Antibody Fv mutants against a Bacillaceae lipoyl-binding domain-containing protein

The target is a lipoyl-binding domain-containing protein from Bacillaceae: MEHDEIITSPYHGIIKEIIIKENAKIDEGEPLFIIQTLTGENKAIKVGIRGSVQSIEVQVGDEVIPGMVLTYVKDESFIV

The starting Fv, numbered sequentially along each chain: VH: QVQLQESGPGLVKPSQTLSLTCSFSGFSLSTEGIGLGWIRQPSGKGLEWLAYIFYEGYTSYNPSLKSRLTISKDTSKNQVSLKITSVTAADTAVYFCARMDSPPADYWGQGTLVTVSS VL: DIQMTQSTSSLSASVGDRVTITCRASQRVSRQLAWYQQKPGKAVKLLIYYASNLRSGVPSRFSGSGSGTDYTLTISSLQQEDFATYFCQQPYRPPLTFGQGTKLEIK

The predicted pose of the binder on its target:
């Protein structure tokens, strides 16, 4: 829906680790995923919003490309 | 401003290699998450994704054509090239290049017609 | 490969009509779906990304919806300049694939 934030990969690589769980709360700057890039570097995916994980769209071992959706997060920064 | 322009030979004889160049400005292919791809459209038909290359050098090819395709980049010239070997009349199409970003394919060139004819 | 199917190849409508164009993926694309507009002699334009996000500068009469495998593009009040071919694309898994296109003809 309009307030769901789309969290995408900025890298080509393989999903190495999924740190979050469905329905979990996340804080700004919290690492959500680890992606191993083509050079073997491990990159953490972080976001600048606070909210709750709506769905996880990938599995460990999946190939990802830039722009591929990893998770949807309901933005809760407007909730007091 | 983001701009892309395709250039190609216009006419190519069967069995030759088709070489295409995409010249772009307003962005860098070194930017994290940025890629550039080639799409073609035969007359009166749909779009077919051919190949793409990303900032880190990752390439992907349409598997139905991959033995004939080579994509490469020249970051110093802001250019991406596509070669298609052993062309036939089936390769006659308008060829587009497009920038890939979140969202994908957000800027396209105007296209260049390539005709494969004896 | 993920196949994208636009079951309607051609559609006729009048100015002011509400028009819906559909796109079906052969497997789930996680709402990662784009809509494009192609007019003869013009650069292809991205209209909608991530299924429902309207690109800046695209008129608000365009909207996208859907989830799973089934997606739609809607034009709420068709204008003269909207006759074009519309196609969807998935960038979920390589190779990136397009629907066959739906040509919208204005009566």
């Amino acid at each position: 829906m309009e307030h769901d934030e789309i969290i995408t990969s900025p890298y080509h690589g393989i999903i190495k680790e999924i740190i979050i769980k469905e329905n979990a709360k996340i804080d700004e700057g919290e690492p959500l995923f680890i992606i191993q890039t083509l050079t073997g570097e491990n990159k953490a995916i972080k976001v600048g919003i606070r909210g709750s994980v709506q769905s996880i769209e990938v599995q460990v071992g999946d190939e990802v490309i830039p722009g591929m959706v990893l998770t949807y997060v309901k933005d809760e920064s407007f909730i007091v | 401003q983001v701009q892309l322009q395709e250039s190609g030979p216009g006419l190519v004889k069967p069995s030759q290699t088709l070489s295409l160049t995409c010249s772009f400005s307003g962005f860098s292919l070194s930017t994290e998450g940025i890629g550039l791809g080639w799409i073609r459209q035969p007359s009166g038909k749909g779009l077919e994704w051919l190949a793409y290359i990303f900032y880190e050098g990752y390439t992907s090819y349409n598997p139905s054509l991959k033995s004939r395709l080579t994509i490469s980049k020249d970051t110093s010239k802001n250019q991406v090239s596509l070669k298609i070997t052993s062309v036939t009349a089936a390769d006659t199409a308008v060829y587009f290049c497009a920038r890939m970003d979140s969202p994908p394919a957000d800027y396209w060139g105007q296209g260049t017609l390539v005709t494969v004819s004896s | 490969d993920i196949q994208m199917t636009q079951s309607t190849s051609s559609l006729s409508a009048s100015v002011g009509d509400r028009v819906t164009i559909t796109c079906r993926a052969s497997q789930r694309v996680s709402r990662q779906l784009a809509w494009y507009q192609q007019k003869p002699g013009k650069a292809v334009k991205l209209l909608i990304y991530y299924a429902s996000n309207l690109r800046s500068g695209v008129p608000s009469r365009f909207s996208g919806s859907g989830s799973g495998t089934d997606y739609t593009l809607t034009i709420s009040s068709l204008q003269q300049e909207d006759f074009a071919t519309y196609f969807c694309q998935q960038p979920y898994r390589p190779p990136l694939t397009f629907g066959q296109g739906t040509k919208l003809e204005i009566k």

Every structure and binding change here is a computational prediction, and none has been measured.

The first mutant is light P94L, in CDR-L3. The starting design cannot be placed reliably on the target, so the proline has no assignable contacts. Predicted binding moves sharply upward. Leu94 rests against target Glu63, Ile65 and Met68, probably giving this largely hydrophobic patch a matching partner, though removing proline may also relax the loop. This mutant becomes the current lead.

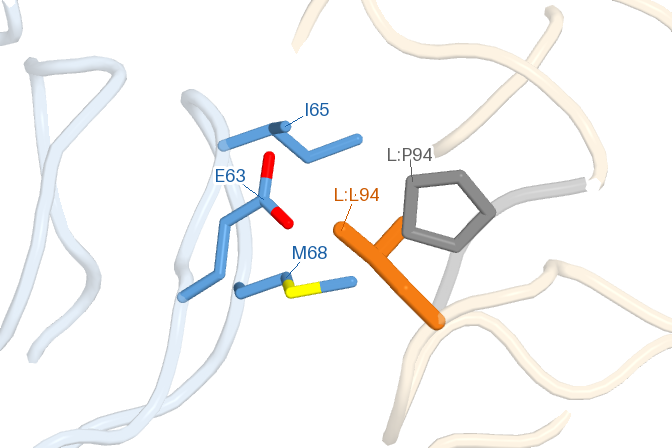
Light P94L by target Glu63, Ile65 and Met68, with the old side chain gray, the new one orange and target residues blue. Here and below, any dashes link polar atoms that lie close in one sampled model; the text goes by what most predictions agree on, which may be fewer bonds.

Next is heavy T59A/light Y50L. Thr59 in CDR-H2 grazes target His12, and Tyr50 in CDR-L2 lies against target Ile6. Following the pair, predicted binding is enhanced. Ala59 brushes target His12 and Leu38, Leu50 keeps the Ile6 contact, and heavy Tyr58 comes off His12. Leucine is a reasonable partner for isoleucine, but neither edit can be credited alone. Both carry forward into the current lead.

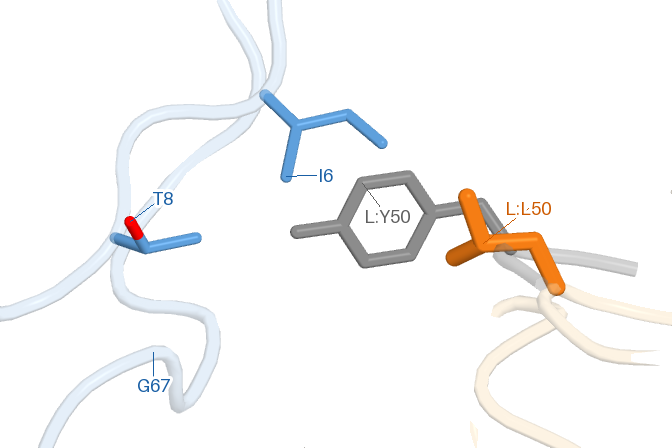
Light Y50L with target Ile6, Thr8 and Gly67.

Light Y92H changes a CDR-L3 tyrosine that hydrogen-bonds to both the backbone and side chain of target Glu57 and leans on Glu57 and Val69. Where this edit is made, modelled affinity drops steeply. His92 merely rests against Glu57, and light Gln32, Leu50 and Arg93 lose interactions too. Histidine is probably too short to stand in for the phenol.

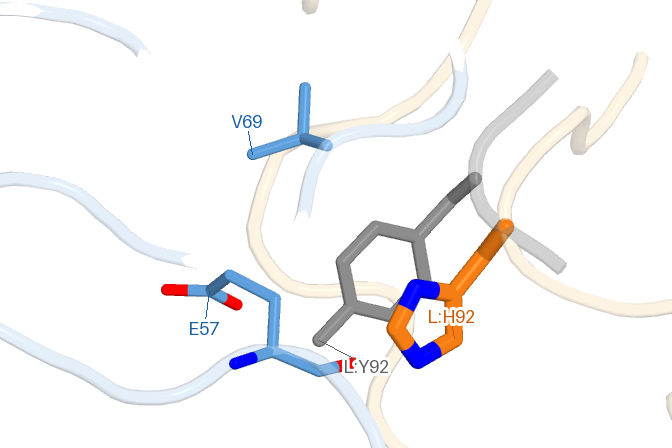
Light Y92H beside target Glu57 and Val69.

Heavy S60Q lengthens a CDR-H2 serine that hydrogen-bonds to target Glu63. Computed binding is far down against the current lead. Gln60 only skims target His12 and Glu63. Heavy Met100 leaves target Ile65, while light Gln32 and Tyr92 lose hydrogen bonds to target Tyr72 and Glu57, respectively. The spacing seems to suit a short hydroxyl better than a long amide.

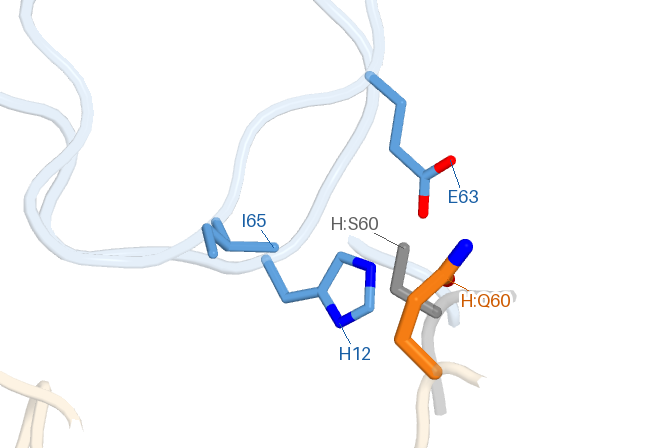
Heavy S60Q with target His12, Glu63 and Ile65.

Heavy A59L enlarges the alanine lying at the edge of target His12 and Leu38. This is likely a much poorer binder than the current lead. Leucine makes the same marginal contacts, while heavy Ser60 loses its bond to target Glu63, heavy Met100 leaves target Ile65 and light Tyr92 leaves target Val69. The added bulk may shift how the Fv sits.

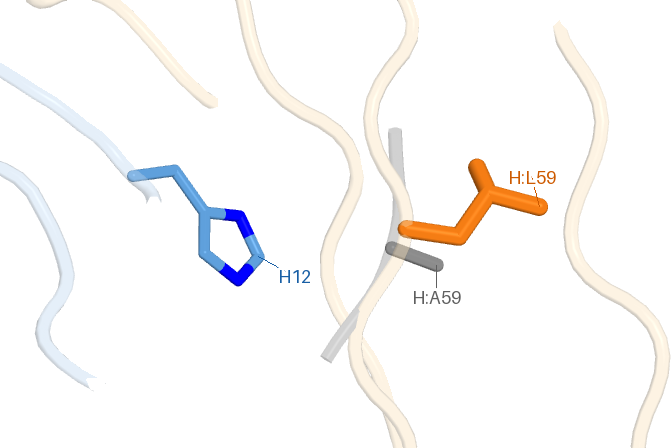
Heavy A59L next to target His12.

Light Q32F, in CDR-L1, replaces a glutamine that contacts target Val69 and hydrogen-bonds to target Tyr72. The predicted direction for binding is downward. Phe32 keeps Val69 and reaches target Ile6, but cannot make the hydrogen bond. The extra nonpolar contact apparently does not repay that loss.

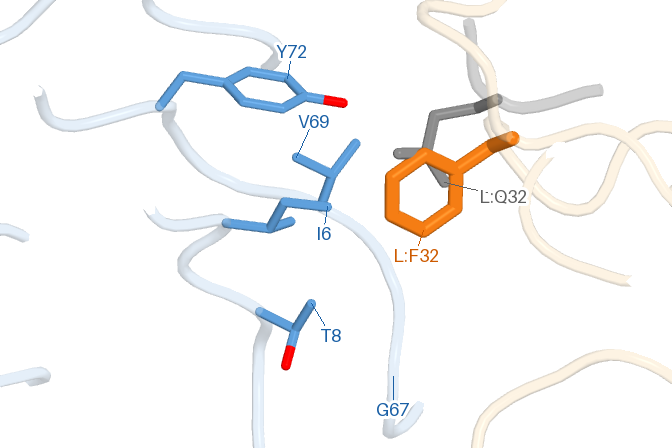
Light Q32F among target Ile6, Thr8, Gly67, Val69 and Tyr72.

Heavy G33D/S60D alters a CDR-H1 glycine just within reach of target Pro66, along with the serine bonded to target Glu63. Following these edits, modelled binding is greatly reduced. Asp33 still only grazes Pro66, Asp60 puts a negative charge beside Glu63, and heavy Met100 loses target Ile65. Repulsion between the carboxylates is a plausible cause, although the pair does not separate the two edits.

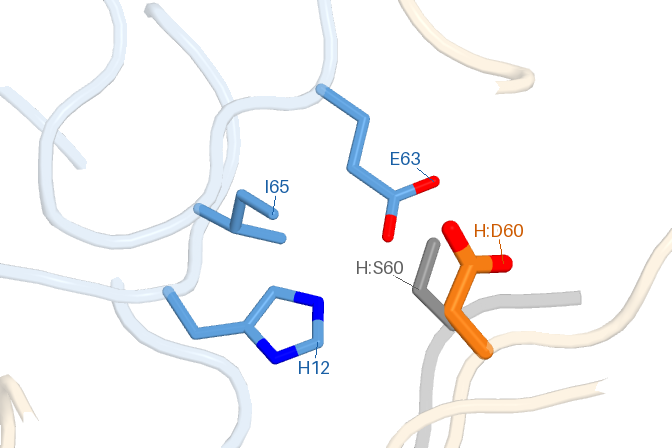
Heavy S60D with target His12, Glu63 and Ile65.

Light L96G removes a CDR-L3 side chain in faint contact with target Met68. With this edit, expected affinity falls a long way. Glycine has no lasting target contact, heavy Met100 comes off target Ile65 and light Tyr92 comes off target Val69. So faint a contact hardly explains the drop; leucine may instead support the loop or the pairing of the chains.

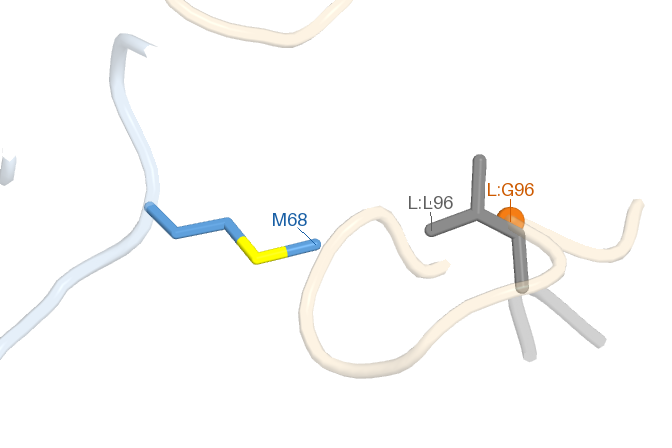
Light L96G near target Met68.

Heavy F54K replaces a CDR-H2 ring that sits against target His12, Ile65 and Pro66. Predicted binding is far below that of the current lead. The mutant has no dependable docked position, so there are no new contacts to read. A long, positively charged side chain may be hard to bury against this mostly nonpolar surface.

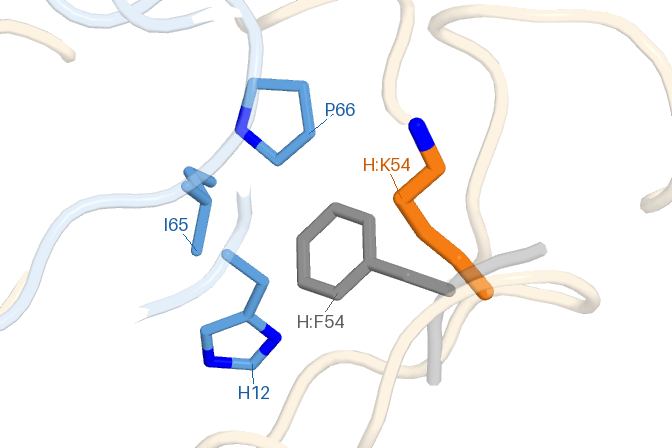
Heavy F54K with target His12, Ile65 and Pro66.

Heavy Y55L changes the neighbouring tyrosine, which lightly touches target Pro10 and Pro66. The prediction is a poorer binder than the current lead. Leu55 keeps no consistent contact, heavy Phe54 slips off target His12 and heavy Met100 off target Ile65. Aromatic rings often pair well with prolines, and this one may also help position CDR-H2.

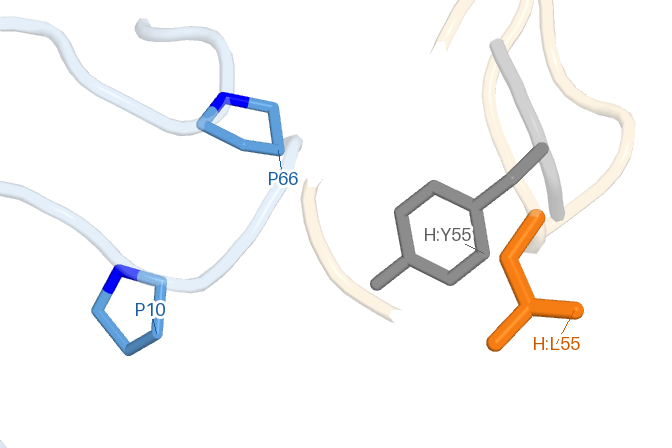
Heavy Y55L beside target Pro10 and Pro66.

Light Y92W puts a larger aromatic in place of the tyrosine that engages target Glu57 and Val69. Computed binding heads steeply downward. Trp92 still lies against Glu57 and bonds to its backbone, but loses the side-chain bond and Val69. Light Gln32 also loses its bond to target Tyr72, while heavy Glu56 gains packing with target His12. Together with Y92H, this suggests that tyrosine's particular shape and hydroxyl matter more than aromaticity.

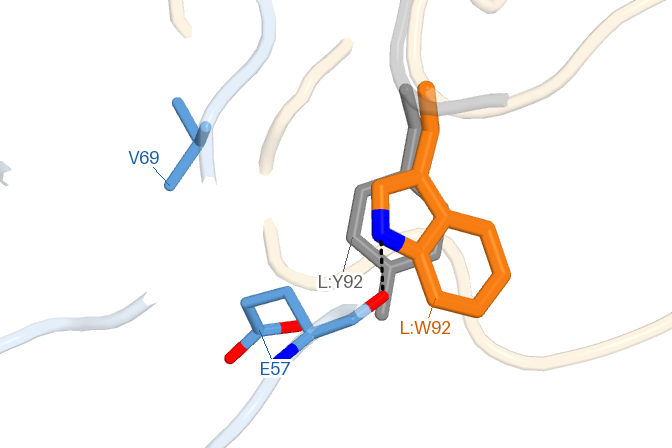
Light Y92W with target Glu57 and Val69.

Heavy G33M adds a side chain to the glycine at the fringe of target Pro66. Following the edit, predicted binding is essentially unaltered. Met33 does settle against Pro66, but the gain may be offset by the cost of ordering a flexible side chain. The current lead keeps glycine.

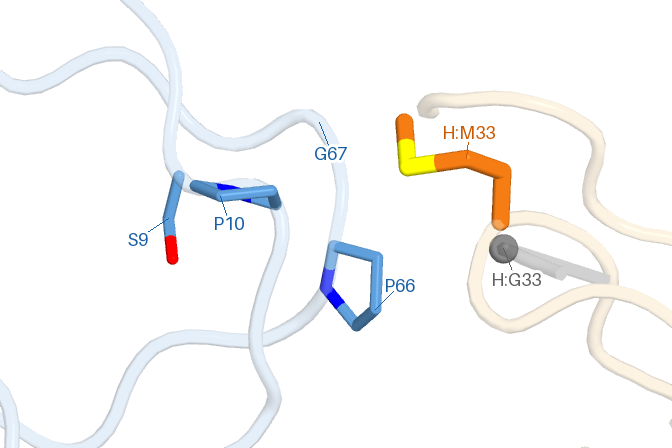
Heavy G33M near target Ser9, Pro10, Pro66 and Gly67.

Heavy F54I swaps the ring on target His12, Ile65 and Pro66 for a branched aliphatic group. Where this edit is made, modelled affinity is preserved. Ile54 holds only His12, and heavy Met100 loses Ile65. However, heavy Tyr52 now meets His12 and Ile65, and heavy Tyr58 regains His12, so the neighbours appear to compensate. The edit is not carried forward.

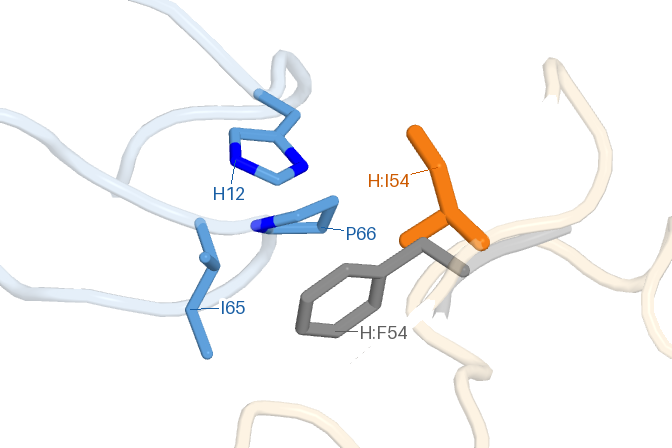
Heavy F54I by target His12, Ile65 and Pro66.

Light L94R replaces the leucine lying across target Glu63, Ile65 and Met68. Expected binding is far down relative to the current lead, and the Fv no longer finds a reliable placement. Arginine could in principle pair with Glu63, but the results with proline, leucine and arginine suggest that hydrophobic cover for Ile65 and Met68 matters more.

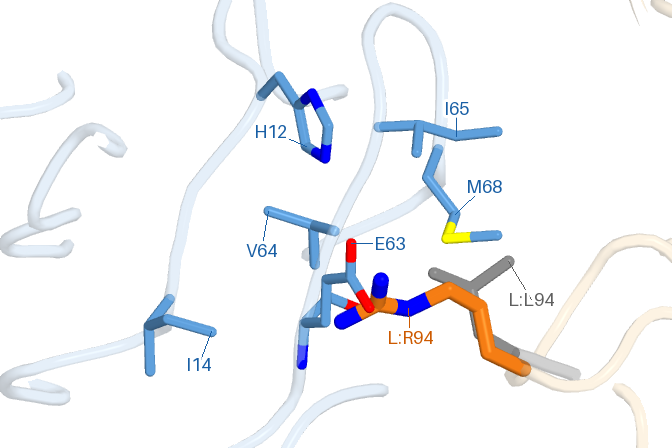
Light L94R, overlaid on the earlier design's pose, with target His12, Ile14, Glu63, Val64, Ile65 and Met68.

Light L50M exchanges the leucine on target Ile6 for methionine. This binder is likely on par with the current lead. Met50 makes the same contact, which suggests that either hydrophobic side chain can do the job. Leucine stays.

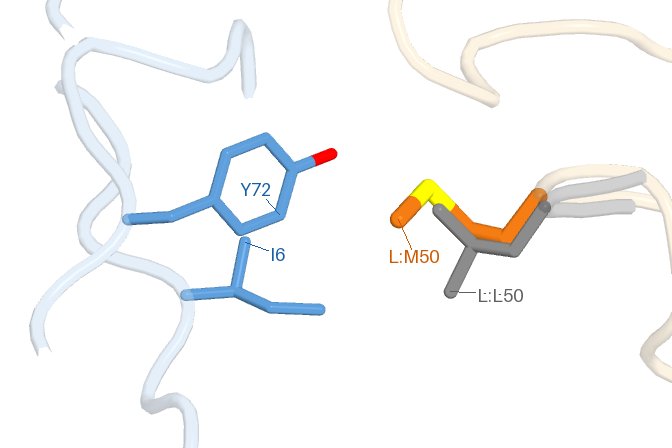
Light L50M with target Ile6 and Tyr72.

Heavy E56Y changes a CDR-H2 glutamate that hydrogen-bonds to target His12. Binding is predicted to move downward. Tyr56 both bonds to His12 and lies against it, so the contacts do not explain the result. A carboxylate may simply be the better electrostatic partner for histidine.

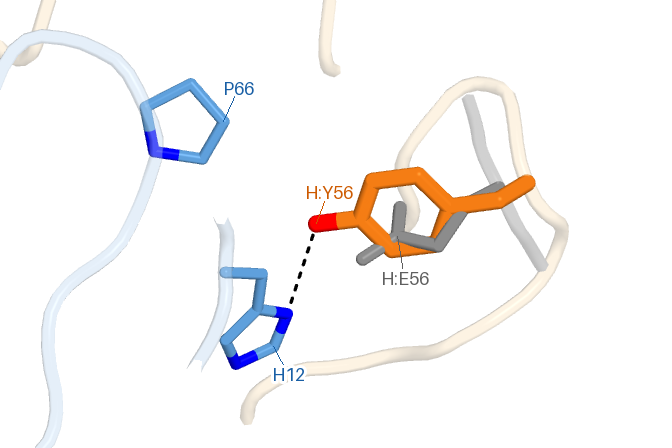
Heavy E56Y beside target His12 and Pro66.

Heavy F54L puts leucine where phenylalanine covers target His12, Ile65 and Pro66. Following this edit, computed binding is severely reduced, and no trustworthy bound arrangement emerges. Since isoleucine is tolerated, hydrophobicity alone cannot account for this. The different branching may matter, but there are no contacts to check that against.

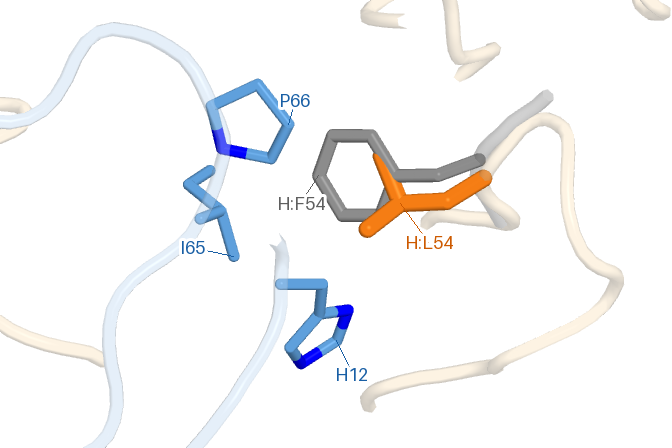
Heavy F54L near target His12, Ile65 and Pro66.

Heavy F54S replaces that same ring on target His12, Ile65 and Pro66 with a small polar side chain. This is likely a better binder than the current lead. Ser54 touches His12 and hydrogen-bonds to it, while heavy Tyr52 takes up contact with all three target residues. Heavy Met100 and light Leu94 both lose Ile65. Serine plausibly adds a polar bond while leaving Tyr52 more room than lysine, leucine or isoleucine would. The edit is kept.

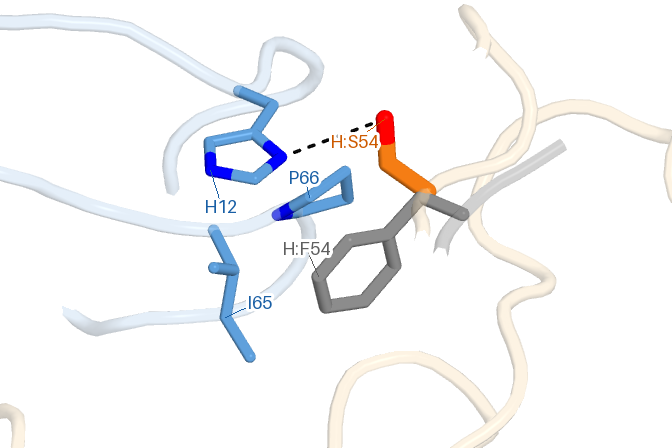
Heavy F54S with target His12, Ile65 and Pro66.

The best design overall carries heavy T59A/F54S and light Y50L/P94L, and is predicted to bind far better than the start: VH: QVQLQESGPGLVKPSQTLSLTCSFSGFSLSTEGIGLGWIRQPSGKGLEWLAYISYEGYASYNPSLKSRLTISKDTSKNQVSLKITSVTAADTAVYFCARMDSPPADYWGQGTLVTVSS VL: DIQMTQSTSSLSASVGDRVTITCRASQRVSRQLAWYQQKPGKAVKLLIYLASNLRSGVPSRFSGSGSGTDYTLTISSLQQEDFATYFCQQPYRLPLTFGQGTKLEIK

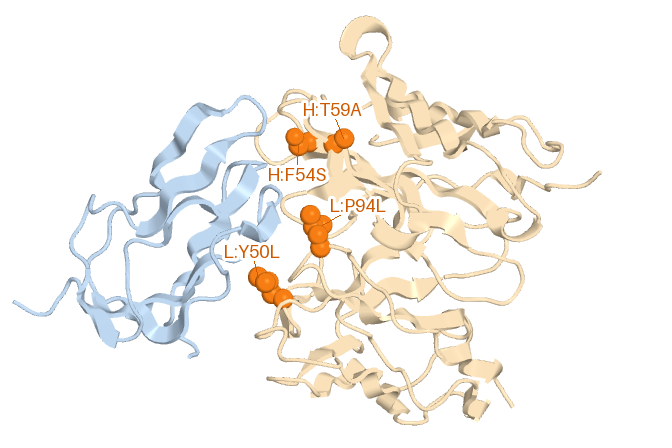
The whole final complex, with the target pale blue, the binder pale orange and side chains that differ from the start as orange spheres.

On the light chain, the predictions favor leucine at 94, against target Glu63 and Met68, and tyrosine at 92, bonded to target Glu57 and covering Val69. Light Arg28 adds a salt bridge to Glu57, and light Ser30 and Arg93 add hydrogen bonds, though none of these three is varied. Light 32 does better as a glutamine that can bond to target Tyr72 than as phenylalanine, while light 50 accepts leucine or methionine against target Ile6.

On the heavy chain, they favor a polar CDR-H2 network around target His12: serine at 54, glutamate at 56 and serine at 60, the last also bonding to target Glu63. Heavy tyrosines supply the surrounding surface, with Tyr52 over target His12, Ile65 and Pro66, Tyr55 at target Pro10 and Pro66, and Tyr58 along target His12 and Thr37 to Thr39. Heavy Pro103 in CDR-H3 covers target Ile65 and Gly67.

The predictions argue against long positive side chains at light 94 or heavy 54, leucine at heavy 54, 55 or 59, glutamine at heavy 60, histidine or tryptophan at light 92, glycine at light 96, and probably an acid next to target Glu63. More contact does not reliably improve modelled binding here, and a side chain that scarcely meets the target can still be worth keeping.